The target is a copper chaperone from Phnomibacter, possibly a single domain of it.

Target sequence: MKVLYSFLVLLLMTTAAQAQQPKQQRAEIKVPQATCEPCKQIIEQMAPKYVDGLIKINVIFKRGVVQVTWYPDRTNLEEIKTAIANAGFDADDVTANPDTYKKLPACCKKPEATPSPK

Starting nanobody, numbered sequentially along the chain: DVQLVESGGGVVQPGGSLRLSCVASGYTVSTVTNGWYRQAPGKEREKVAHIFFNGTTFYADSAKGRFTISRDESKNTVYLQMNSLRPEDTAAYYCRAIDFAKMTDYWGQGTLVTVSS

A model of the two together, with the target as the first chain:
């Protein structure tokens, strides 16, 4: 009797814990300016502190992309892209804030447009 | 120094309206994201709305269609117009400025909104 009660309570507890997984979405954002460690640090510091519902943010600066994972009931991809743009980085189709762009480290700025190659 | 001072909170009946104001000093509004957050008793603080440097906005699902964030750059003020208020909107409302270039943010001290019959 008592052993069966203990097993039923433990089983219910473990089943409840396994049944609930928060829904998540993932994306890769093109951020061509994200090409050095200082850029990675700037972008990743805005993670959970500044974008509510962002779970993971990882800058892959060798490819100029940012991988993000988020809770879709707390934020969306457009907000995440806009927050990156507000930090001074073009993020997919969202253009960087020009005032914050000017304050970025040199390695985080767009490659200077070379005057006509001729 | 950066300061954010909220005002406009109060007690209203369900279906009523309030306009919150956030007067900011010590920063240039065009370089930051401004937002409104709220915290009901015993709950985590949640985002209500943001307005970005380019005027783009975001609204939480609970605020869409009822609340409007705006700003007046000449007065360095951010507004939250709250319409069709419900008892579940009762909370302390906080203004926030997020400076992504400096990787810092600033909070006001909050203004209380109570919606009850």
């Amino acid at each position: 009797m008592k052993v069966l009660y203990s097993f039923l309570v433990l089983l219910l507890m473990t089943t409840a814990a396994q049944a609930q997984q928060p829904k998540q979405q993932r994306a890769e954002i093109k951020v061509p300016q994200a090409t050095c460690e200082p850029c990675k640090q700037i972008i990743e510091q805005m993670a959970p502190k500044y974008v509510d519902g962002l779970i993971k943010i990882n800058v892959i600066f060798k490819r100029g992309v940012v991988q993000v994972t988020w809770y879709p009931d707390r934020t969306n991809l457009e907000e995440i892209k806009t927050a990156i743009a507000n930090a001074g980085f073009d993020a997919d189709d969202v253009t960087a804030n020009p005032d914050t762009y000017k304050k970025l480290p040199a390695c985080c700025k767009k490659p200077e447009a070379t005057p006509s190659p001729k | 120094d950066v300061q954010l001072v909220e005002s406009g909170g109060g007690v209203v009946q369900p279906g009523g309206s309030l306009r919150l104001s956030c007067v900011a000093s010590g920063y240039t509004v065009s370089t930051v994201t401004n937002g409104w957050y709220r915290q009901a008793p015993g709950k985590e603080r949640e985002k209500v709305a943001h307005i970005f440097f380019n005027g783009t906005t975001f609204y939480a699902d609970s605020a869409k269609g009822r609340f409007t964030i705006s700003r007046d750059e000449s007065k360095n003020t951010v507004y939250l117009q709250m319409n069709s208020l419900r008892p579940e909107d009762t909370a302390a409302y906080y203004c926030r400025a997020i400076d992504f270039a400096k990787m810092t943010d600033y909070w006001g001290q909050g203004t209380l909104v109570t919606v009850s019959s």

Every structure here is computed, and every gain, loss or tie is an estimate, not a measurement.

What does Arg96Ile/Phe100Met/Asp105Tyr do to the nanobody's CDR3? Arg96 grazes the target's Lys49 and Tyr50, Asp105 rests on Tyr50, and Phe100 lies against Met46, Tyr50, Ala83, Asn86 and Ala87. Predicted affinity falls steeply, so the starting design remains the reference. The variant cannot be placed reliably. Losing a well-surrounded ring may matter, but the replacements cannot be judged separately.

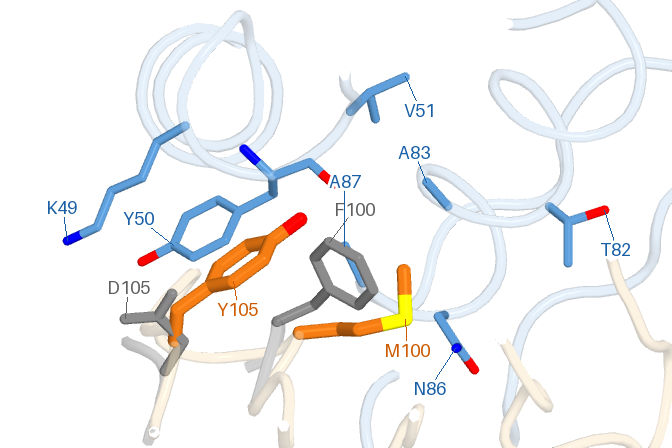
Phe100Met and Asp105Tyr near the target's Tyr50 and Asn86, with old side chains gray, new ones orange and target residues blue. The close-ups each come from a single predicted structure, whose polar contacts are dashed; a bond that most other predictions lack is treated as absent in the text.

How does Phe52Leu/Asp105Arg fare? Phe52, in CDR2, lies on the target's helical Glu79 and Thr82, while Asp105 meets Tyr50. The result is a large predicted loss, with no dependable pose. Either the smaller side chain at 52 or the charge reversal at 105 could be responsible.

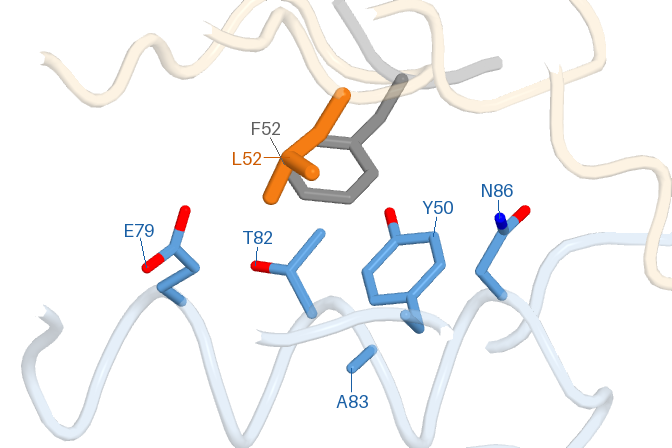
Phe52Leu beside the target's Glu79 and Thr82.

What happens with Phe52Ser/Phe53Leu? These neighboring CDR2 rings cover the target's Glu79 and Thr82, and Asn86 and Asn97, respectively. The pair is predicted to be very damaging. Its placement is uncertain, perhaps because too much packing surface disappears at once.

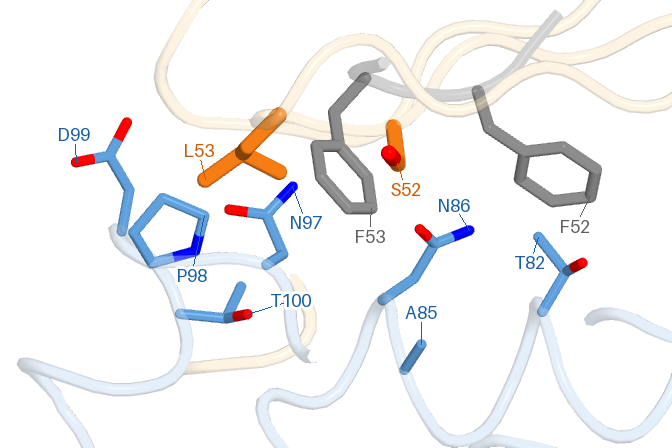
Phe52Ser and Phe53Leu near the target's Thr82, Asn86 and Asn97.

Where does Ser30His/Arg96Val/Phe100Leu lead? Ser30, in CDR1, brushes the target's Asn97, Arg96 skims Lys49 and Tyr50, and Phe100 occupies the patch around Met46, Tyr50 and Asn86. The variant underperforms in silico and yields no trustworthy pose. Position 100 again loses its ring, though other replacements again accompany it.

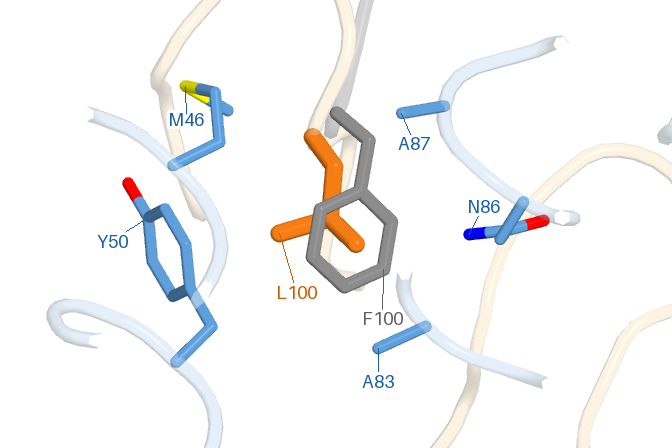
Phe100Leu among the target's Met46, Tyr50 and Asn86.

What is the effect of Phe53Ile alone? The original ring sits against the target's Asn86 and Asn97. Predicted affinity drops sharply, and the complex is poorly defined. Isoleucine keeps the hydrophobic character, so size or flatness probably matters here.

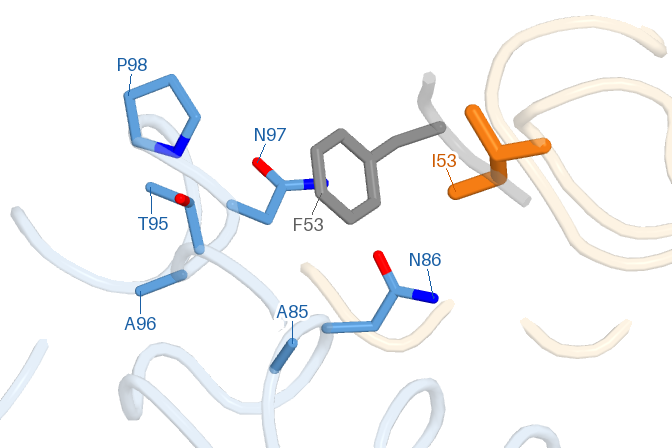
Phe53Ile near the target's Asn86 and Asn97.

How does Phe53Leu, by itself, compare at that same contact with the target's Asn86 and Asn97? It is inferior to the reference by the score, again without a reliable pose. Moving the branch point does not seem to make up for a flat face that can lie along amide groups.

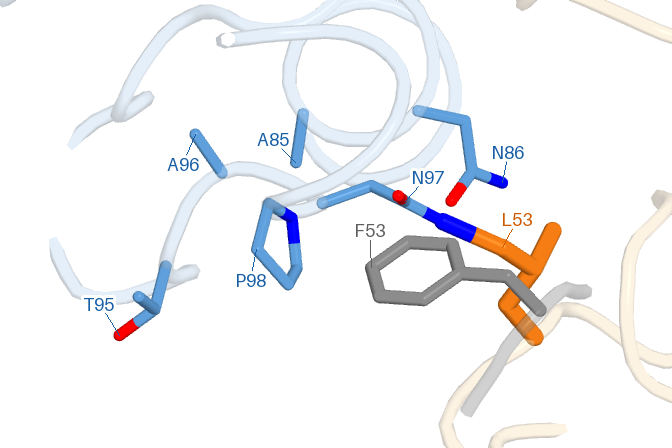
Phe53Leu beside the target's Ala85, Asn86 and Asn97.

What comes of Thr56Arg/Met103Glu? Thr56, in CDR2, has no steady partner, while Met103, in CDR3, touches the target's Gln45 and Met46 and hydrogen-bonds to Tyr50 through its backbone. This is a predicted gain and becomes the reference.

Arg56 forms salt bridges with the target's Glu78 and Asp93, and Glu103 keeps the backbone bond but gives up methionine's packing. The binder's Ala101 now meets Asp99 and Lys103 of the target, while its Phe100 leaves Ala83. A long, positive side chain reaching acidic partners is a plausible explanation, although neither replacement is tested alone.

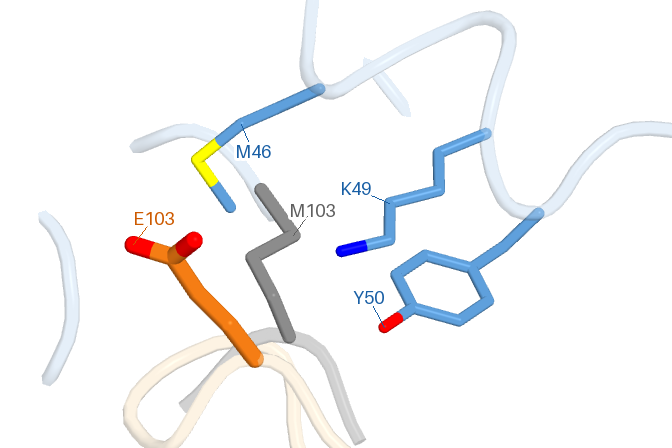
Met103Glu near the target's Met46, Lys49 and Tyr50.

What does Ala101Leu change? This CDR3 alanine touches the target's Asp99 and makes a backbone hydrogen bond to its Lys103. Predicted affinity rises, and the replacement is kept. Leucine packs against the target's Asp99, Thr100 and Lys103, and the binder's Phe100 regains Ala83. The extra nonpolar surface probably outweighs the lost hydrogen bond.

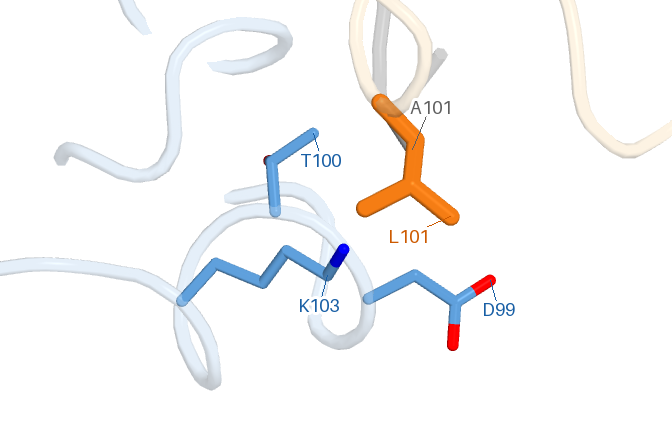
Ala101Leu against the target's Asp99, Thr100 and Lys103.

How does Arg96Phe behave, given that the arginine only brushes the target's Tyr50? It underperforms badly in silico. Phe96 finds no steady partner, and the binder's Phe100 slips off the target's Ala83. These small contact changes do not explain so large an effect.

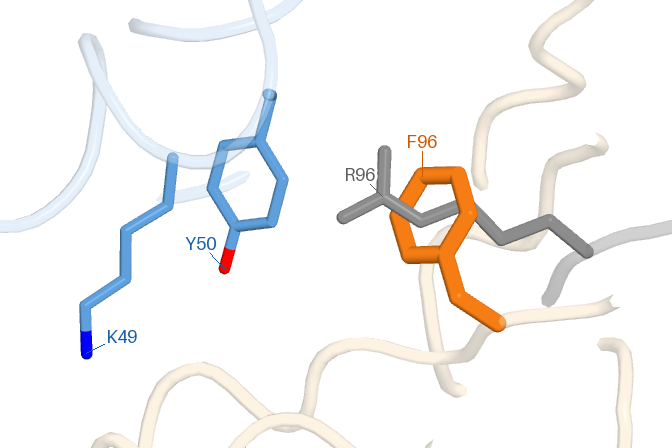
Arg96Phe near the target's Lys49 and Tyr50.

What follows from Phe58His? This CDR2 ring lies along the target's loop residues Arg74, Thr75 and Asn76, and against Glu79. A heavy predicted loss follows, with no convincing pose. Histidine is smaller and more polar, and may cover this surface less well.

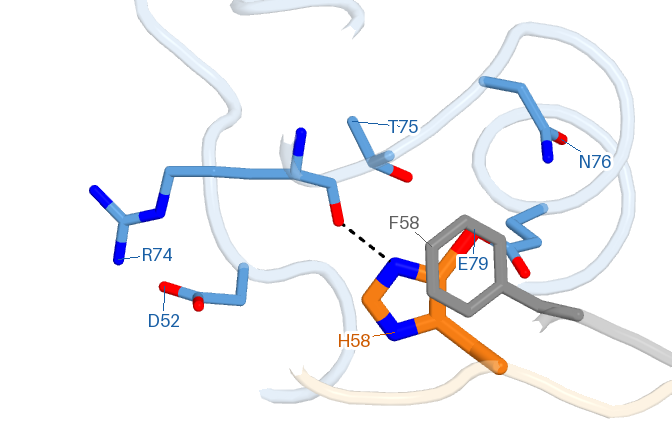
Phe58His beside the target's Arg74, Thr75, Asn76 and Glu79.

And Phe53Leu/Arg56Asp/Ile98Ala? In the reference, Phe53 contacts the target's Ala85, Asn86, Ala96 and Asn97, Arg56 pairs with Glu78 and Asp93, and Ile98 of CDR3 leans on Tyr50. The combination is far inferior by the score and cannot be positioned with confidence. Phe53Leu has already lost ground alone, and Asp56 would face like charges, but each replacement's share is unknown.

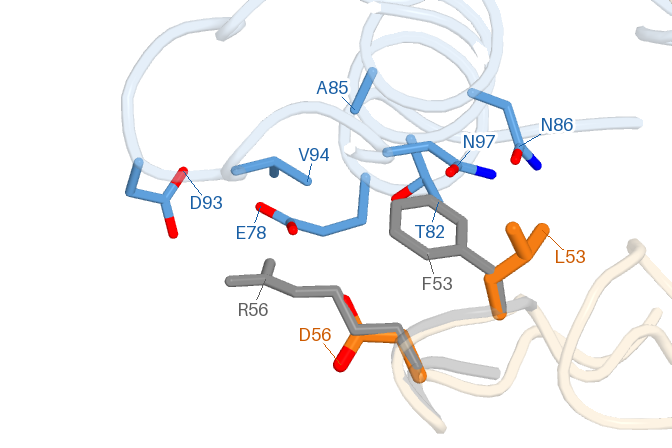
Phe53Leu and Arg56Asp, overlaid on the reference pose, near the target's Glu78, Asn86, Asp93 and Asn97.

What does Phe53Trp do where phenylalanine meets the target's Ala85, Asn86, Ala96 and Asn97? It brings a large predicted gain and is carried forward. Tryptophan keeps Ala85, Asn86 and Asn97 and trades Ala96 for Thr82. Together with the leucine and isoleucine results, this suggests that the site rewards a broad aromatic face.

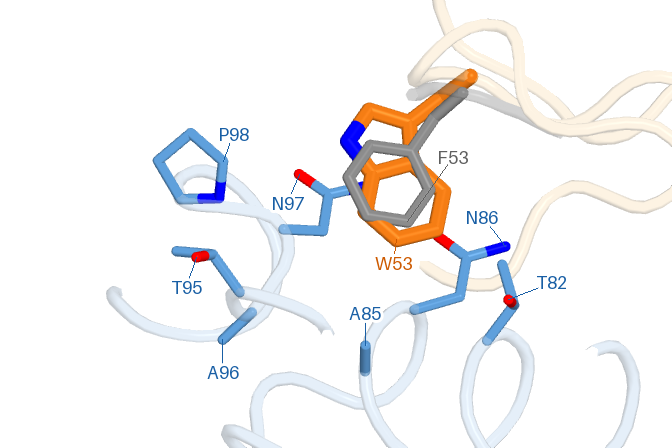
Phe53Trp among the target's Thr82, Ala85, Asn86 and Asn97.

How does Thr33Val/Arg96Trp/Phe100Tyr turn out? Thr33, in CDR1, hydrogen-bonds to the target's Asn86, Arg96 grazes Tyr50, and Phe100 fills the patch from Met46 and Tyr50 to Ala83, Asn86 and Ala87. The set is predicted to be advantageous and becomes the reference.

Val33 now packs against the target's Tyr50, Tyr100 lies on Tyr50 and Thr100, and Trp96 only skims Lys49. The binder's Lys47 picks up the target's Asp52, and its His50 touches Val51 and bonds to the backbone of Tyr50. Meanwhile Arg56 lets go of the target's Asp93 and Val94, and Phe58 of Thr75. The interface seems to resettle around Tyr50, and no single replacement can take the credit.

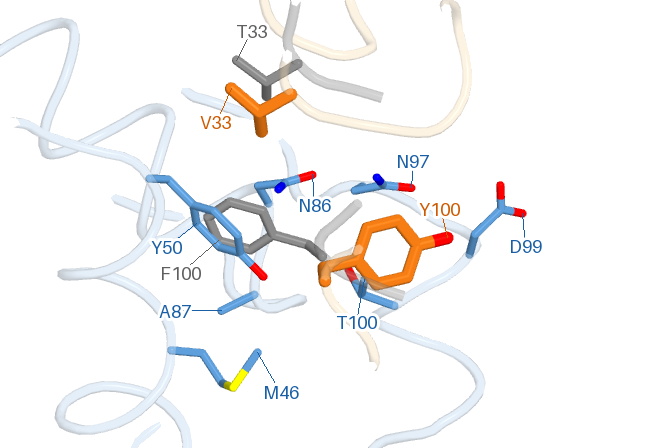
Thr33Val and Phe100Tyr near the target's Tyr50, Asn86 and Thr100.

What about Tyr100Trp, where the tyrosine rests on the target's Tyr50 and Thr100? Predicted affinity is about unchanged, so tyrosine stays. Tryptophan contacts the target's Met46, Thr100 and Lys103, while the binder's Ser30 and Thr31 add hydrogen bonds to Asn97, Asp99 and Asn86. These may simply offset the lost packing on Tyr50.

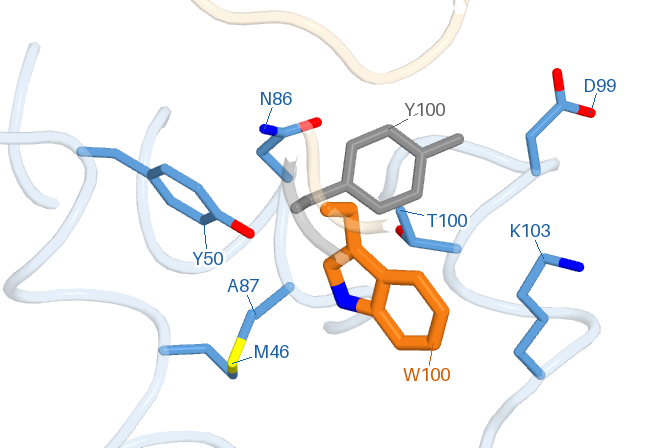
Tyr100Trp near the target's Met46, Tyr50, Thr100 and Lys103.

How does Phe58His fare now that the ring sits on the target's Glu78, Glu79 and Thr82? Once more it is predicted to be severely damaging, and no clear pose emerges. The same result in both settings suggests a need for phenylalanine's nonpolar face, even among acidic neighbors.

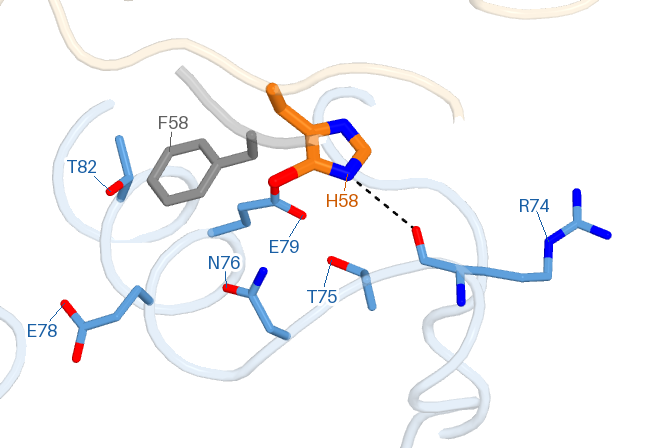
Phe58His beside the target's Glu78, Glu79 and Thr82.

What results from Trp53Leu, at the contact with the target's Thr82, Ala85, Asn86 and Asn97? Predicted affinity falls a long way, and the binder's placement becomes uncertain. Leucine is probably too small to span the surface that tryptophan covers.

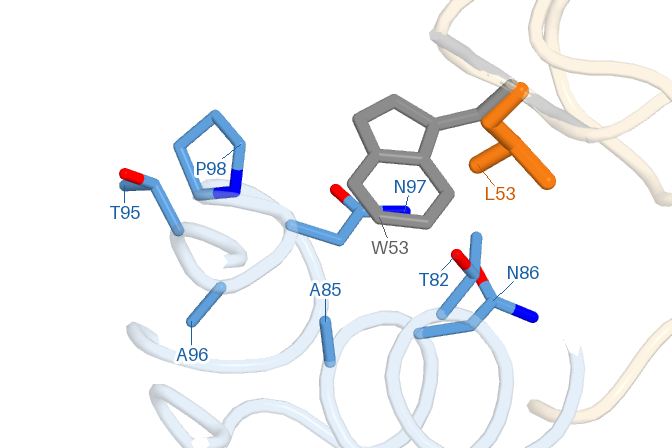
Trp53Leu, overlaid on the reference pose, near the target's Thr82, Ala85, Asn86 and Asn97.

What does Ile98Val do to a side chain that rests on the target's Lys49 and Tyr50? It is predicted to be tolerated, with no real gain, and is not adopted. Valine keeps Tyr50 and loses Lys49, suggesting that the lysine contact contributes little.

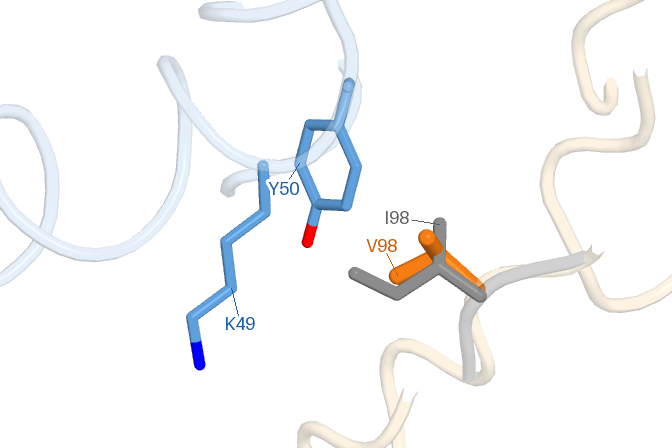
Ile98Val beside the target's Lys49 and Tyr50.

And Ile98Phe, at the same contact with the target's Lys49 and Tyr50? It is level with the reference by the score, so isoleucine remains. The ring adds the target's Met46, and the binder's Phe52 and Leu101 pick up Asn86 and Asp99, while its His50 loses Val51. Position 98 appears to accept hydrophobic side chains of quite different sizes.

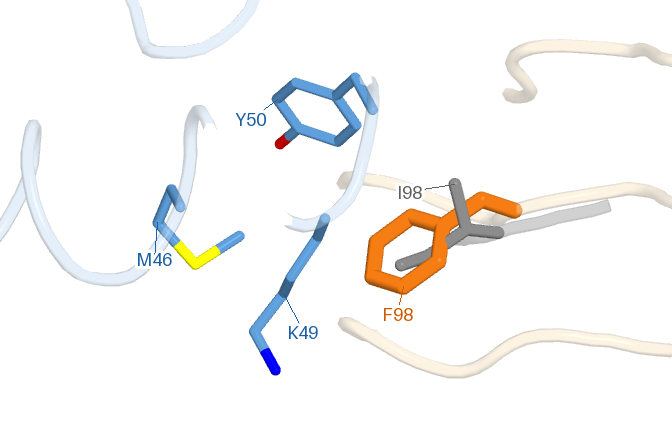
Ile98Phe near the target's Met46, Lys49 and Tyr50.

What is the effect of Phe52Lys/Trp53Met/Phe58Lys? Phe52 covers the target's Tyr50, Glu79, Thr82 and Ala83, Trp53 spans Thr82 to Asn97, and Phe58 lies on Glu78, Glu79 and Thr82. The variant greatly underperforms in silico and has no credible pose. Lysines might be expected to suit the nearby glutamates, but flexible chains apparently cannot stand in for these rings together.

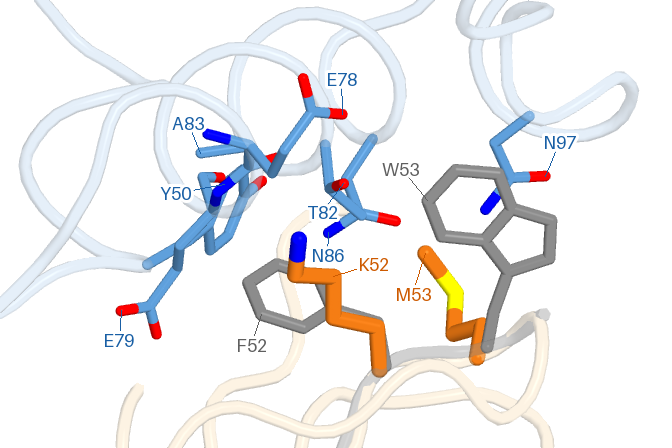
Phe52Lys and Trp53Met, overlaid on the reference pose, near the target's Tyr50, Glu79, Thr82 and Asn86.

The best design overall carries Thr33Val/Phe53Trp/Thr56Arg/Arg96Trp/Phe100Tyr/Ala101Leu/Met103Glu. It far outperforms the start in silico, and its interface is modelled with confidence.

Final sequence: DVQLVESGGGVVQPGGSLRLSCVASGYTVSTVVNGWYRQAPGKEREKVAHIFWNGRTFYADSAKGRFTISRDESKNTVYLQMNSLRPEDTAAYYCWAIDYLKETDYWGQGTLVTVSS

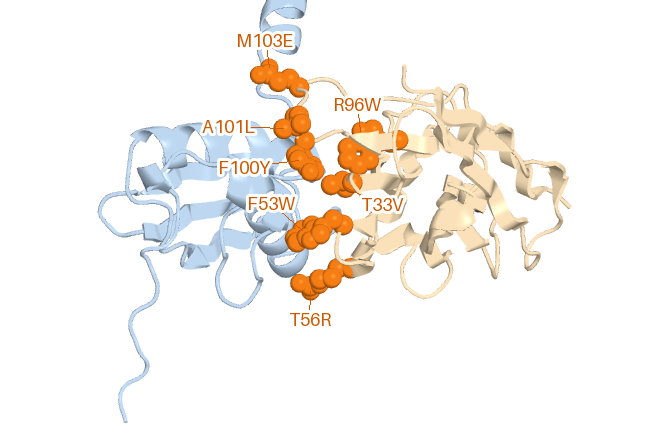
The whole final complex, with the target pale blue, the binder pale orange and the side chains that differ from the start as orange spheres.

For this target, the predictions favor aromatic CDR2 residues laid along the helix from Glu78 to Asn86. The evidence is clearest for tryptophan at binder position 53 and phenylalanine at 58, while Phe52 is changed only alongside other residues. Nearby, the binder's Lys47 and Arg56 form salt bridges with the target's Glu79 and Glu78, respectively.

The target's Tyr50 is the other focus, surrounded by the binder's Val33, His50, Phe52, Ile98 and Tyr100. Position 98 takes valine, isoleucine or phenylalanine about equally, and position 100 takes tyrosine or tryptophan. At 101, leucine is favored over alanine against the target's helix that carries Lys103.

The predictions argue against aliphatic side chains at binder position 53, histidine at 58, phenylalanine alone at 96, and stripping several CDR2 rings at once. They also show that added contacts need not raise predicted affinity.